# Designing a minibinder for a Gordonibacter glycosyltransferase 2-like protein

The target is the glycosyltransferase 2-like domain-containing protein from Gordonibacter sp. An230.

Target sequence: MSCGKGGAMRAAEGKACDYDVVVRAACAEPTLSVIVAVHDMEANGYLADLLASFDAQDCEAGRVEYVLADDCSSDGSLAQAVAWAEGRDDATVIHLYENMRQGAARNRAIDESRGRWFSIVDADDAVSSDYASSILVAADETGADAIVVRWIQLADEGMKPIAKTRQEAAREVTPHER

Starting binder: MKYYKDSFAIAFSRKPKKVGRNAEAAYQLQQEIYDAYKRYGLSPEEFDELAEEMVAEFLKEISQ

Predicted complex (target, then binder):
Amino acid sequence: MSCGKGGAMRAAEGKACDYDVVVRAACAEPTLSVIVAVHDMEANGYLADLLASFDAQDCEAGRVEYVLADDCSSDGSLAQAVAWAEGRDDATVIHLYENMRQGAARNRAIDESRGRWFSIVDADDAVSSDYASSILVAADETGADAIVVRWIQLADEGMKPIAKTRQEAAREVTPHER
Amino acid sequence: MKYYKDSFAIAFSRKPKKVGRNAEAAYQLQQEIYDAYKRYGLSPEEFDELAEEMVAEFLKEISQ
């Protein structure tokens, strides 16, 4: 059973849209879209922790958008996401009318995203303040199909990001022996 | 609060939009890399090798 009809999106093809865009980010051409599917993450406090980590991102304005897809939450997740997004100009919130599982929610968020790149973050996780900037450094310099960033704990210096890139069709020569 | 430690991120290009409709597979790739990292306690070099191979295989699979 759907959780609601929502506001009308373009249904010109005679097919029901299964989500609404409740808040739309103002930035037209971000480099990175951070994709989050949310289901019942307000009551347990995880969404608040995640959103605080997005507030703490150390990157140039306009480079990142956040796209949160509420997968028909039954708690205050949608309201929390909307209130957060309305206080900024780089966040989009969509609301699915039925609980369609997180893969479907992520697909809808990606469809509404505008970034040249996208990454996926779990709603029950948090990201370091250099999460977006570490990706953006690599994104500005590569034509690859994927970027992998890792953080390593240095005994005397804390976390340090290392970014690598990978192209879709290219197979780098891998050493056959170690 | 959850903070990652010795964690990673993957960003995918939208330029070939093939990955956009494989969001669940992309998410599962991230989980598989993370699980292997935790299970084996990989060194940075071992992680780089694992992550590069798994990401390359994923990109190859979705390019068909």
């Amino acid at each position: 059973m759907s959780c609601g009809k929502g506001g009308a999106m373009r249904a010109a093809e005679g097919k029901a849209c299964d989500y609404d865009v409740v808040v739309r980010a103002a930035c037209a051409e971000p480099t990175l879209s951070v994709i989050v599917a949310v289901h019942d993450m307000e009551a347990n406090g995880y969404l608040a922790d995640l959103l605080a980590s997005f507030d703490a991102q150390d990157c140039e304005a306009g480079r990142v958008e956040y796209v949160l897809a509420d997968d028909c939450s039954s708690d205050g997740s949608l309201a929390q996401a909307v209130a957060w997004a309305e206080g900024r100009d780089d966040a989009t919130v969509i609301h699915l009318y039925e609980n369609m599982r997180q893969g479907a929610a992520r697909n809808r968020a990606i469809d509404e995203s505008r970034g040249r790149w996208f990454s996926i973050v779990d709603a029950d996780d948090a990201v370091s303040s250099d999460y977006a900037s570490s990706i953006l450094v690599a994104a500005d310099e590569t034509g690859a199909d994927a970027i992998v960033v890792r953080w390593i704990q240095l005994a005397d210096e804390g976390m340090k990001p290392i970014a690598k890139t990978r192209q879709e069709a290219a197979r780098e020569v891998t050493p056959h022996e170690r | 609060m959850k903070y990652y430690k010795d964690s990673f991120a993957i960003a995918f290009s939208r330029k070939p939009k093939k990955v956009g409709r494989n969001a669940e597979a992309a998410y599962q790739l991230q989980q598989e890399i993370y699980d292997a990292y935790k299970r084996y306690g990989l060194s940075p070099e071992e992680f780089d090798e694992l992550a590069e191979e798994m990401v390359a295989e994923f990109l190859k699979e979705i390019s068909q």

All structures and outcomes here are a model's predictions, plausible but untested by experiment.

## 1. M1→H, F12→L, V19→I and E24→N

This mutant was predicted to bind worse than its parent, the starting design. In the binder's first helix, E24 had formed a salt bridge with target R106 and a hydrogen bond to the backbone of G103, and the shorter, neutral asparagine made neither. L12 and I19 still leaned on target F118, while H1 reached target Y46 and D124. Those new contacts apparently did not offset the losses.

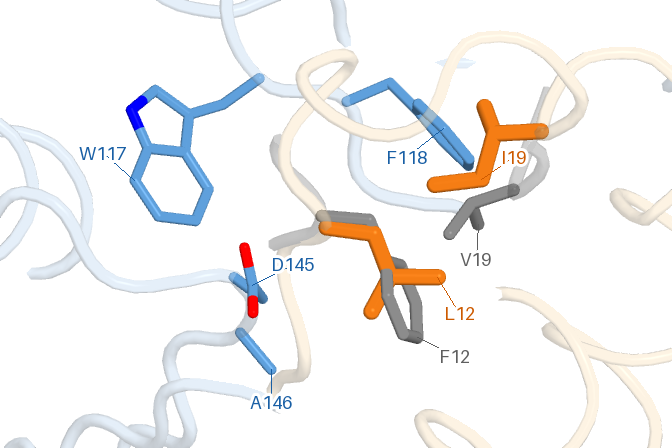
F12→L and V19→I near target F118 and A146, with old side chains in gray, new ones in orange and target residues in blue. Here and below, any dashes link polar atoms that lie close in one sampled model; the description keeps to bonds found in a majority of the models.

## 2. V19→L, F47→L and E49→D

The predicted effect was negative. Binder V19 had rested on target F118 from a loop, whereas leucine only grazed it. In the second helix, L47 still met target R150, although it lacked an aromatic face to offer the arginine. Position 49 made no lasting contact either way.

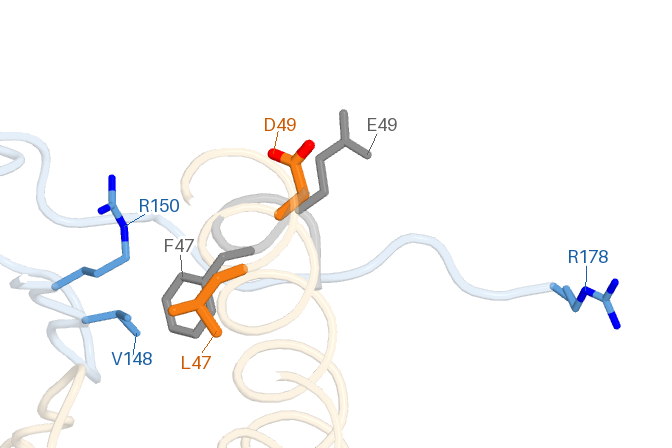
F47→L and E49→D with target V148, R150 and R178.

## 3. F8→Y, S13→I, K18→Q and A56→R

Together these mutations gave worse predicted binding. On the binder's strand, Y8 stayed against target R150, and I13 kept its backbone bond to target D145 while also touching R116. Positions 18 and 56 remained clear of the target. The binder shifted and its D48 stopped packing against R150, but the contacts do not reveal which mutation was responsible.

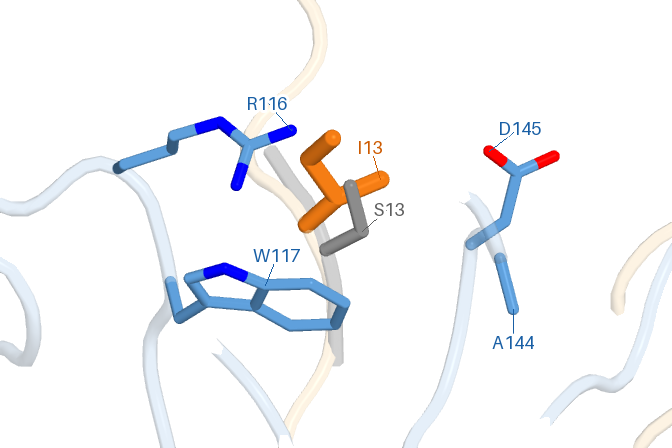
S13→I among target R116, W117, A144 and D145.

## 4. F12→M, R14→I, Y27→Q and A51→V

The predicted effect was strongly negative, and the model could no longer place the binder reliably. In the parent, F12 lay against target F118 and A146, R14 hydrogen-bonded to target I110, S113 and G115, and Y27 nestled against target R106, I120 and D122. Losing both rings and the arginine probably removed too much support at once. Binder A51 had only brushed target V148.

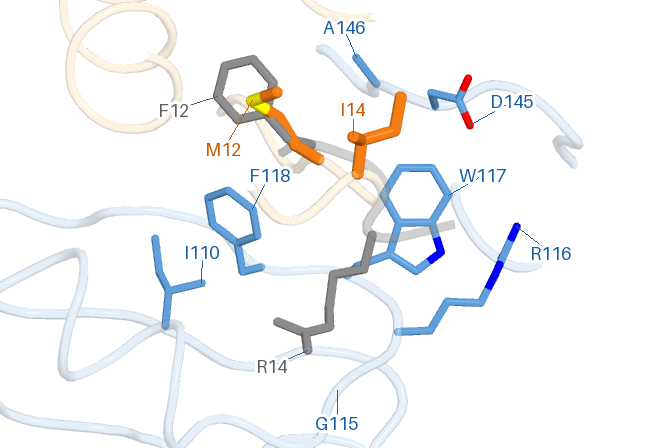
R14→I and F12→M with target I110, R116, F118 and A146.

## 5. K18→L, R21→I and D48→N

Predicted binding was essentially unchanged. The binder gave up the salt bridges from R21 to target D111 and from D48 to target R150. In a shifted pose, L18 settled against target D145, I21 met target F118, and binder K15 bonded to the backbone of target G143 and A144. The new contacts may have balanced the lost charge pairs, and the parent was retained.

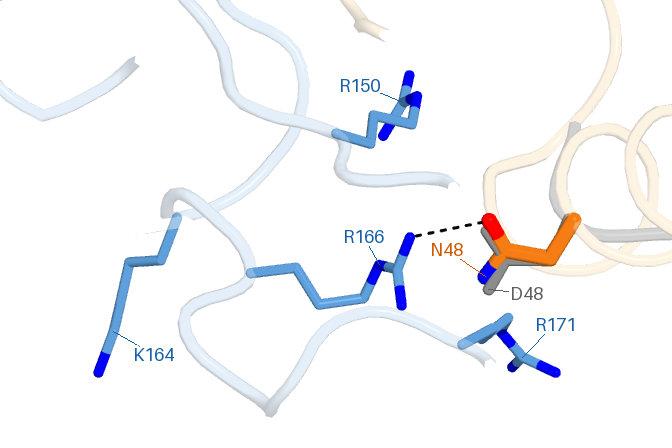
D48→N with target R150, K164, R166 and R171.

## 6. F12→K, S13→D and L59→Y

This mutant was predicted to bind far worse, with no dependable bound structure. Lysine put a charge where binder F12 had covered the nonpolar target residues F118 and A146. Aspartate replaced a serine lying against target W117 and D145, where it would likely be repelled by the latter. Binder L59 had also rested on D145, so its bulkier replacement may have contributed.

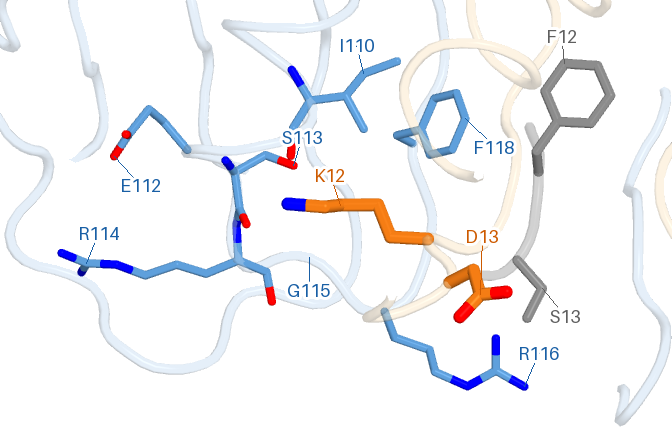
F12→K and S13→D laid onto the parent's pose, with target S113, R114, R116 and F118.

## 7. Y3→N, K5→I, S7→N and Y34→R

The predicted effect was strongly positive, and this mutant became the parent. Binder positions 3 and 5 had made no lasting contacts. Now N3 lay against target L154 and bonded to the backbone of A155, while I5 packed against target R150. N7 preserved the backbone bond to target W151, and R34 only skimmed target D125.

The binder also gained backbone hydrogen bonds from Y4 to target Q153 and from D6 to target W151, lengthening the pairing between the two proteins' strands. Isoleucine favors strand structure, which may have helped, but no mutation was tested alone.

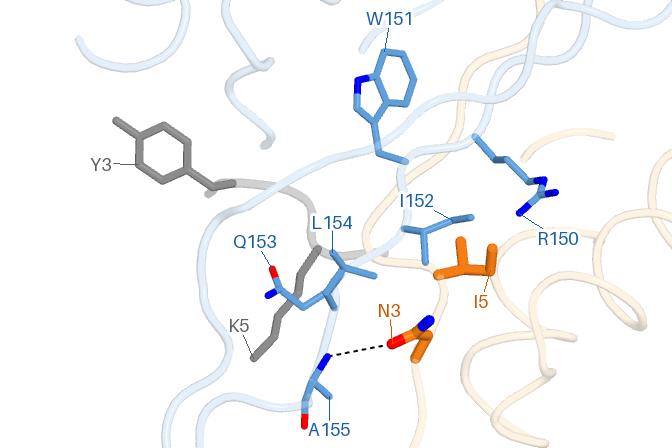
Y3→N and K5→I with target R150, Q153, L154 and A155, the old binder laid onto the new pose.

## 8. F8→M, F12→Y and E24→D

Against the new parent, this mutant was predicted to bind worse. Like the phenylalanines before them, M8 only brushed the target strand around R150, and Y12 kept its packing and backbone bond with target F118. D24 even formed a salt bridge with target R106 that this parent lacked. The contacts do not explain the decline.

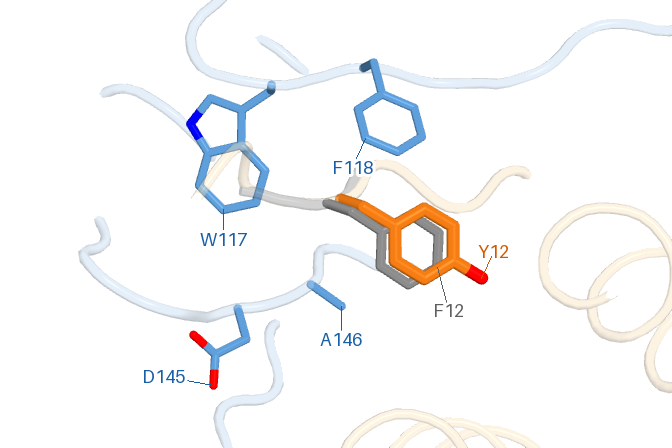
F12→Y beside target W117, F118, D145 and A146.

## 9. F12→Y, A56→M and L59→E

Here the predicted effect was strongly negative. Y12 again stayed on target F118, and M56 packed against target V173. Binder L59 had rested on target D145 and P175. Its replacement formed a salt bridge with target R166 but brought a negative charge close to D145. That repulsion may have been costly, as may binder V19's loss of contact with F118.

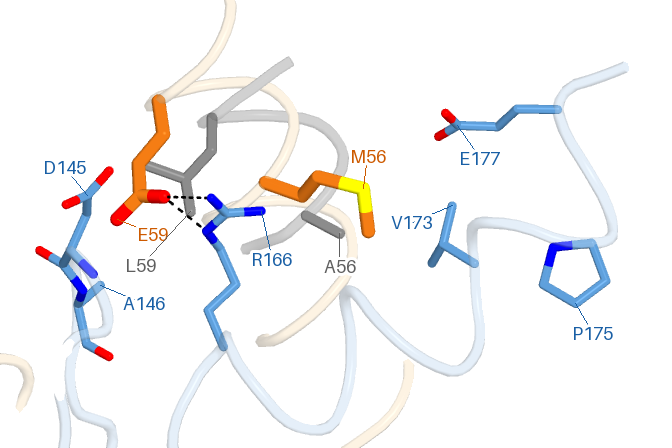
L59→E and A56→M with target D145, R166, V173 and P175.

## 10. I10→R, S13→K, R14→K and D48→N

Predicted binding was far worse, and no trustworthy pose emerged. Arginine put a charge where binder I10 had covered the hydrophobic target V148, and K13 placed a long side chain at the serine's spot beside target W117. K14 lacked the branched head that lets arginine bond in several directions, and N48 could not form a salt bridge with target R150. Any of these could have contributed.

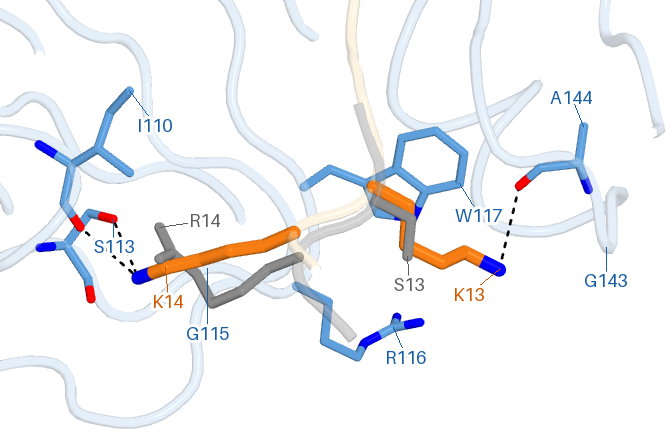
R14→K and S13→K with target I110, S113, R116 and W117.

## 11. P16→Y, A26→I and P44→A

This mutant was predicted to bind better and took over as the parent. Neither P16 nor A26 had touched the target consistently. From the loop, Y16 now packed against target D145, and from the first helix, I26 reached target F118 and I120, a hydrophobic patch well suited to its larger side chain. A44 loosened the proline's contact with target I152.

Binder K17 also settled against target I110 and F118 and bonded to the backbone of S113, while binder R14 gave up its bonds to I110 and S113. Fuller coverage around F118 is a plausible source of the gain.

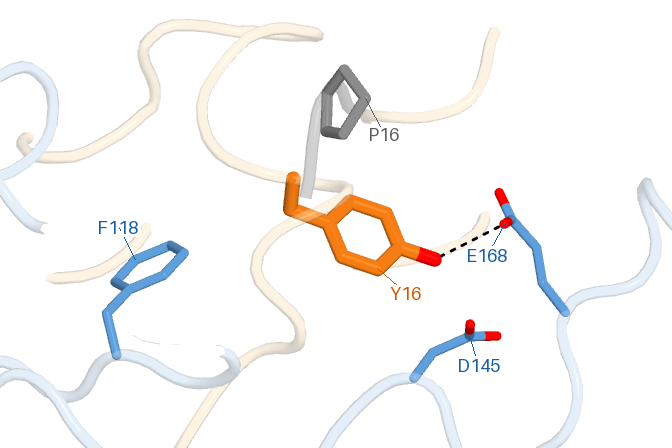
P16→Y with target F118, D145 and E168, the old binder laid onto the new pose.

## 12. A11→I, S13→H, R14→K and Y27→F

The predicted effect was negative, although the mutated residues kept their contacts. I11 additionally packed against target I135 and I147, H13 and K14 held their backbone bonds, and F27 stayed on target R106. Farther along the strand, however, binder Y4 and D6 lost their backbone bonds to target Q153 and W151. Extra bulk at positions 11 and 13 may have disturbed the pairing.

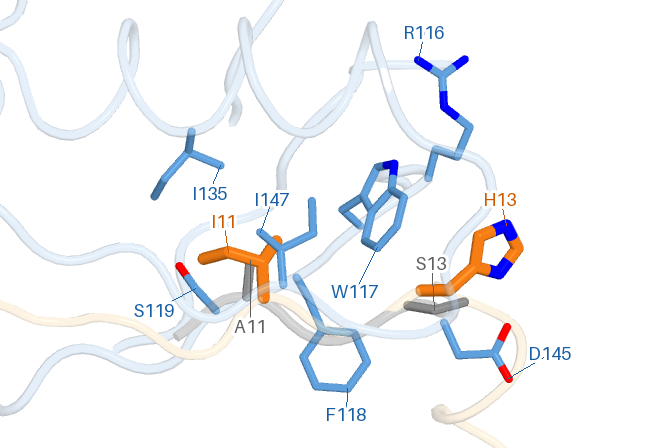
A11→I and S13→H with target W117, I135, D145 and I147.

## 13. Y4→E, A23→S and E49→R

The predicted effect was neutral, so the parent stayed. E4 lost the tyrosine's side-chain contacts with target Q153 but kept the backbone bond. In the first helix, S23 added hydrogen bonds to target G103 and N107, and binder E24 paired with target R106. R49 made no lasting contact. Position 4's side chain seemed dispensable, at least alongside these gains.

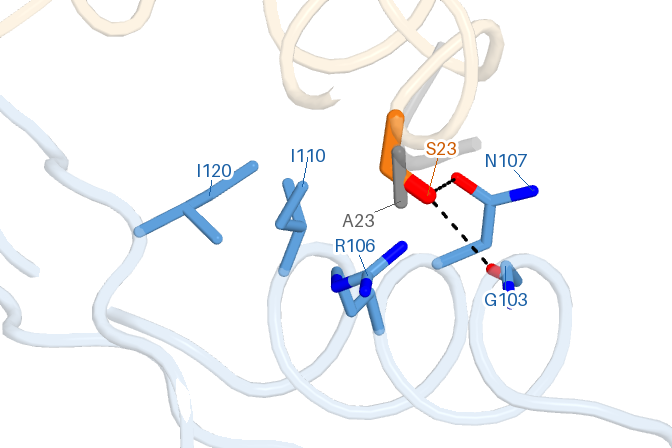
A23→S with target G103, R106 and N107.

## 14. F8→A, A9→G, A11→G and A44→H

This combination was predicted to bind much worse. A8 no longer packed against target R150, though H44 now did. The glycines kept their backbone bonds but lost the methyl groups that had touched target Y131 and W151 from position 9 and W117 from position 11. Glycine also makes a strand more flexible, which may explain why binder Y4 and D6 lost their backbone pairing.

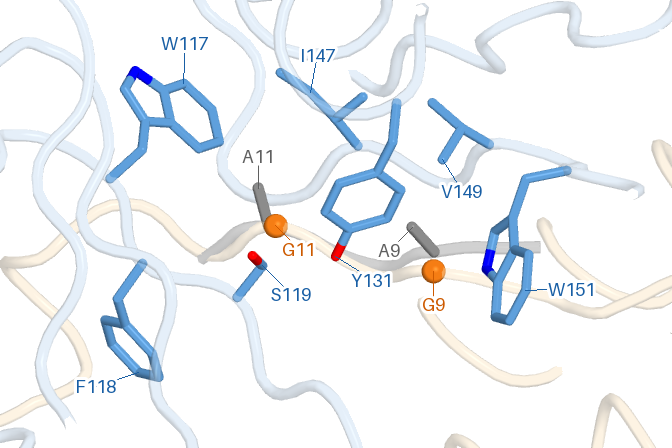
A11→G and A9→G with target W117, Y131, V149 and W151.

## 15. S13→K, K17→Y and D48→S

The predicted effect was strongly negative, despite attractive new contacts. K13 formed a salt bridge with target D145, and Y17 hydrogen-bonded to target N107 and D111. But S48 lost the salt bridge to target R150, the binder shifted, its I10 left target V148, and its Y4 and D6 lost their backbone bonds. Local gains seem to have come at the expense of the strand's overall fit.

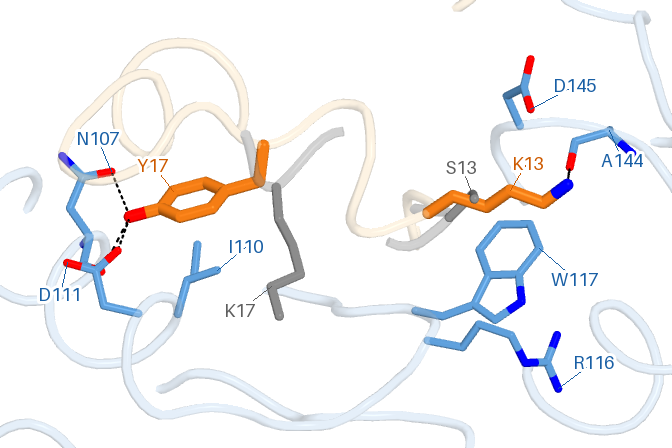
S13→K and K17→Y with target N107, D111, W117 and D145.

## 16. A44→L, A51→G, E52→L and S63→A

These mutations, all in the second helix, made predicted binding far worse. L44 packed against target R150, G51 lost the alanine's light touch on target V148, and positions 52 and 63 stayed out of contact. The pose changed and binder F47 came away from V148. A glycine within the helix might have destabilized it, but the contacts explain little of so large a drop.

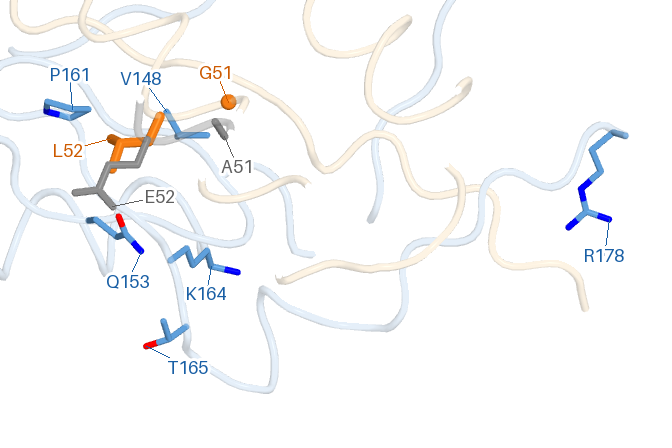
E52→L and A51→G with target V148, K164, T165 and R178.

## 17. K2→I, I10→L, K17→F and E52→S

This mutant was predicted to bind much worse. Binder K17 had lain across target I110 and F118 and bonded to the backbone of S113. Phenylalanine, with no side-chain donor, only grazed F118. L10 still covered target V148, while I2 and S52 contributed little or no contact. Binder Y4 and D6 again lost their backbone bonds, perhaps because leucine favors strands less than isoleucine does.

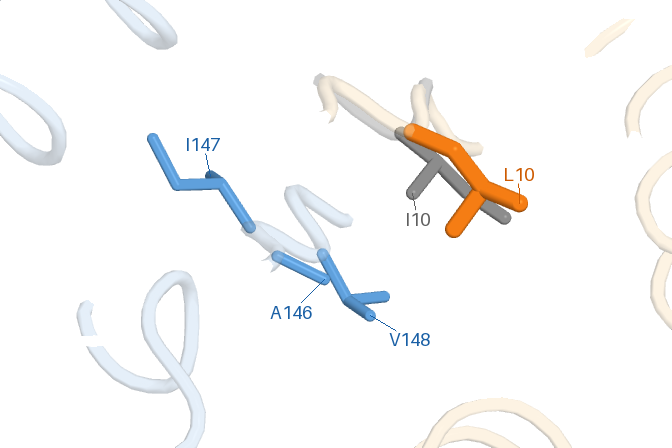
I10→L with target A146, I147 and V148.

## 18. F8→R, A11→V, E24→D and D48→Q

The predicted effect was strongly negative. R8 put a positive charge beside target R150, just as Q48 gave up the salt bridge to it, a likely unfavorable combination. V11 reached target I135, and D24 bonded to the backbone of target G103. The strand pairing also rearranged: binder I5 replaced Y4 as the partner of target Q153, and binder D6 lost its backbone bond to W151 while forming a salt bridge with R150.

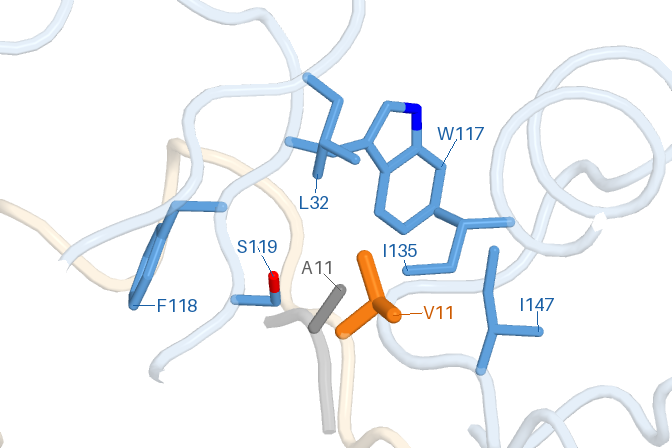
A11→V with target W117, I135 and I147.

## What the predictions favor

The best design was mutant 11, which carried Y3→N, K5→I, S7→N and Y34→R along with P16→Y, A26→I and P44→A. It had a confidently modelled interface and was predicted to bind far better than the starting design.

Final binder: MKNYIDNFAIAFSRKYKKVGRNAEAIYQLQQEIRDAYKRYGLSAEEFDELAEEMVAEFLKEISQ

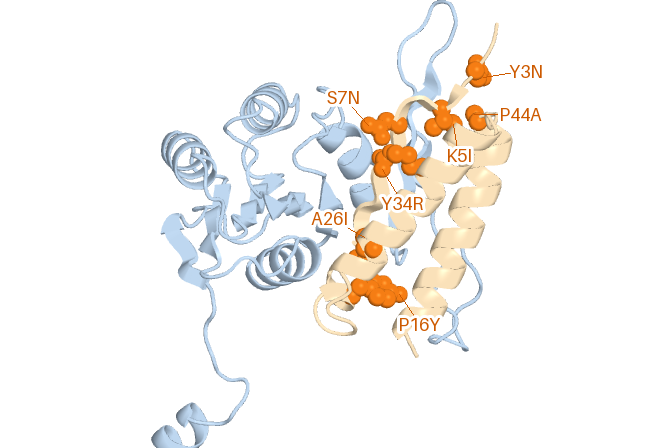
The final complex, with the target in pale blue, the binder in pale orange and side chains that differ from the start as orange spheres.

Above all, the predictions favor a long binder strand, roughly positions 4 to 14, hydrogen-bonded to the target backbone between D145 and Q153 and at R116 and F118. Every mutant that lost the pairing at Y4 and D6 fared worse, even when it gained side-chain contacts.

Mutations always came in groups, so individual preferences remain inferences. The favored strand has small residues at 9, 11 and 13 against target Y131, W151 and W117, isoleucine at 10 over target V148, and phenylalanines at 8 and 12 against target R150 and F118. Beyond it, R14 and Y16 meet target R116 and D145, K17 and I26 cover the patch around target F118, and A23 and Y27 rest on target R106. F47 and D48 give target R150 a ring and an opposite charge, though mutant 5 suggested that the salt bridge can be traded for other contacts.

The predictions argue against glycine in the strand or second helix, bulkier residues at 11 and 13, charges on the hydrophobic contacts at 10 and 12, and like charges beside target D145 or R150. They favor added packing that leaves the strand pairing intact.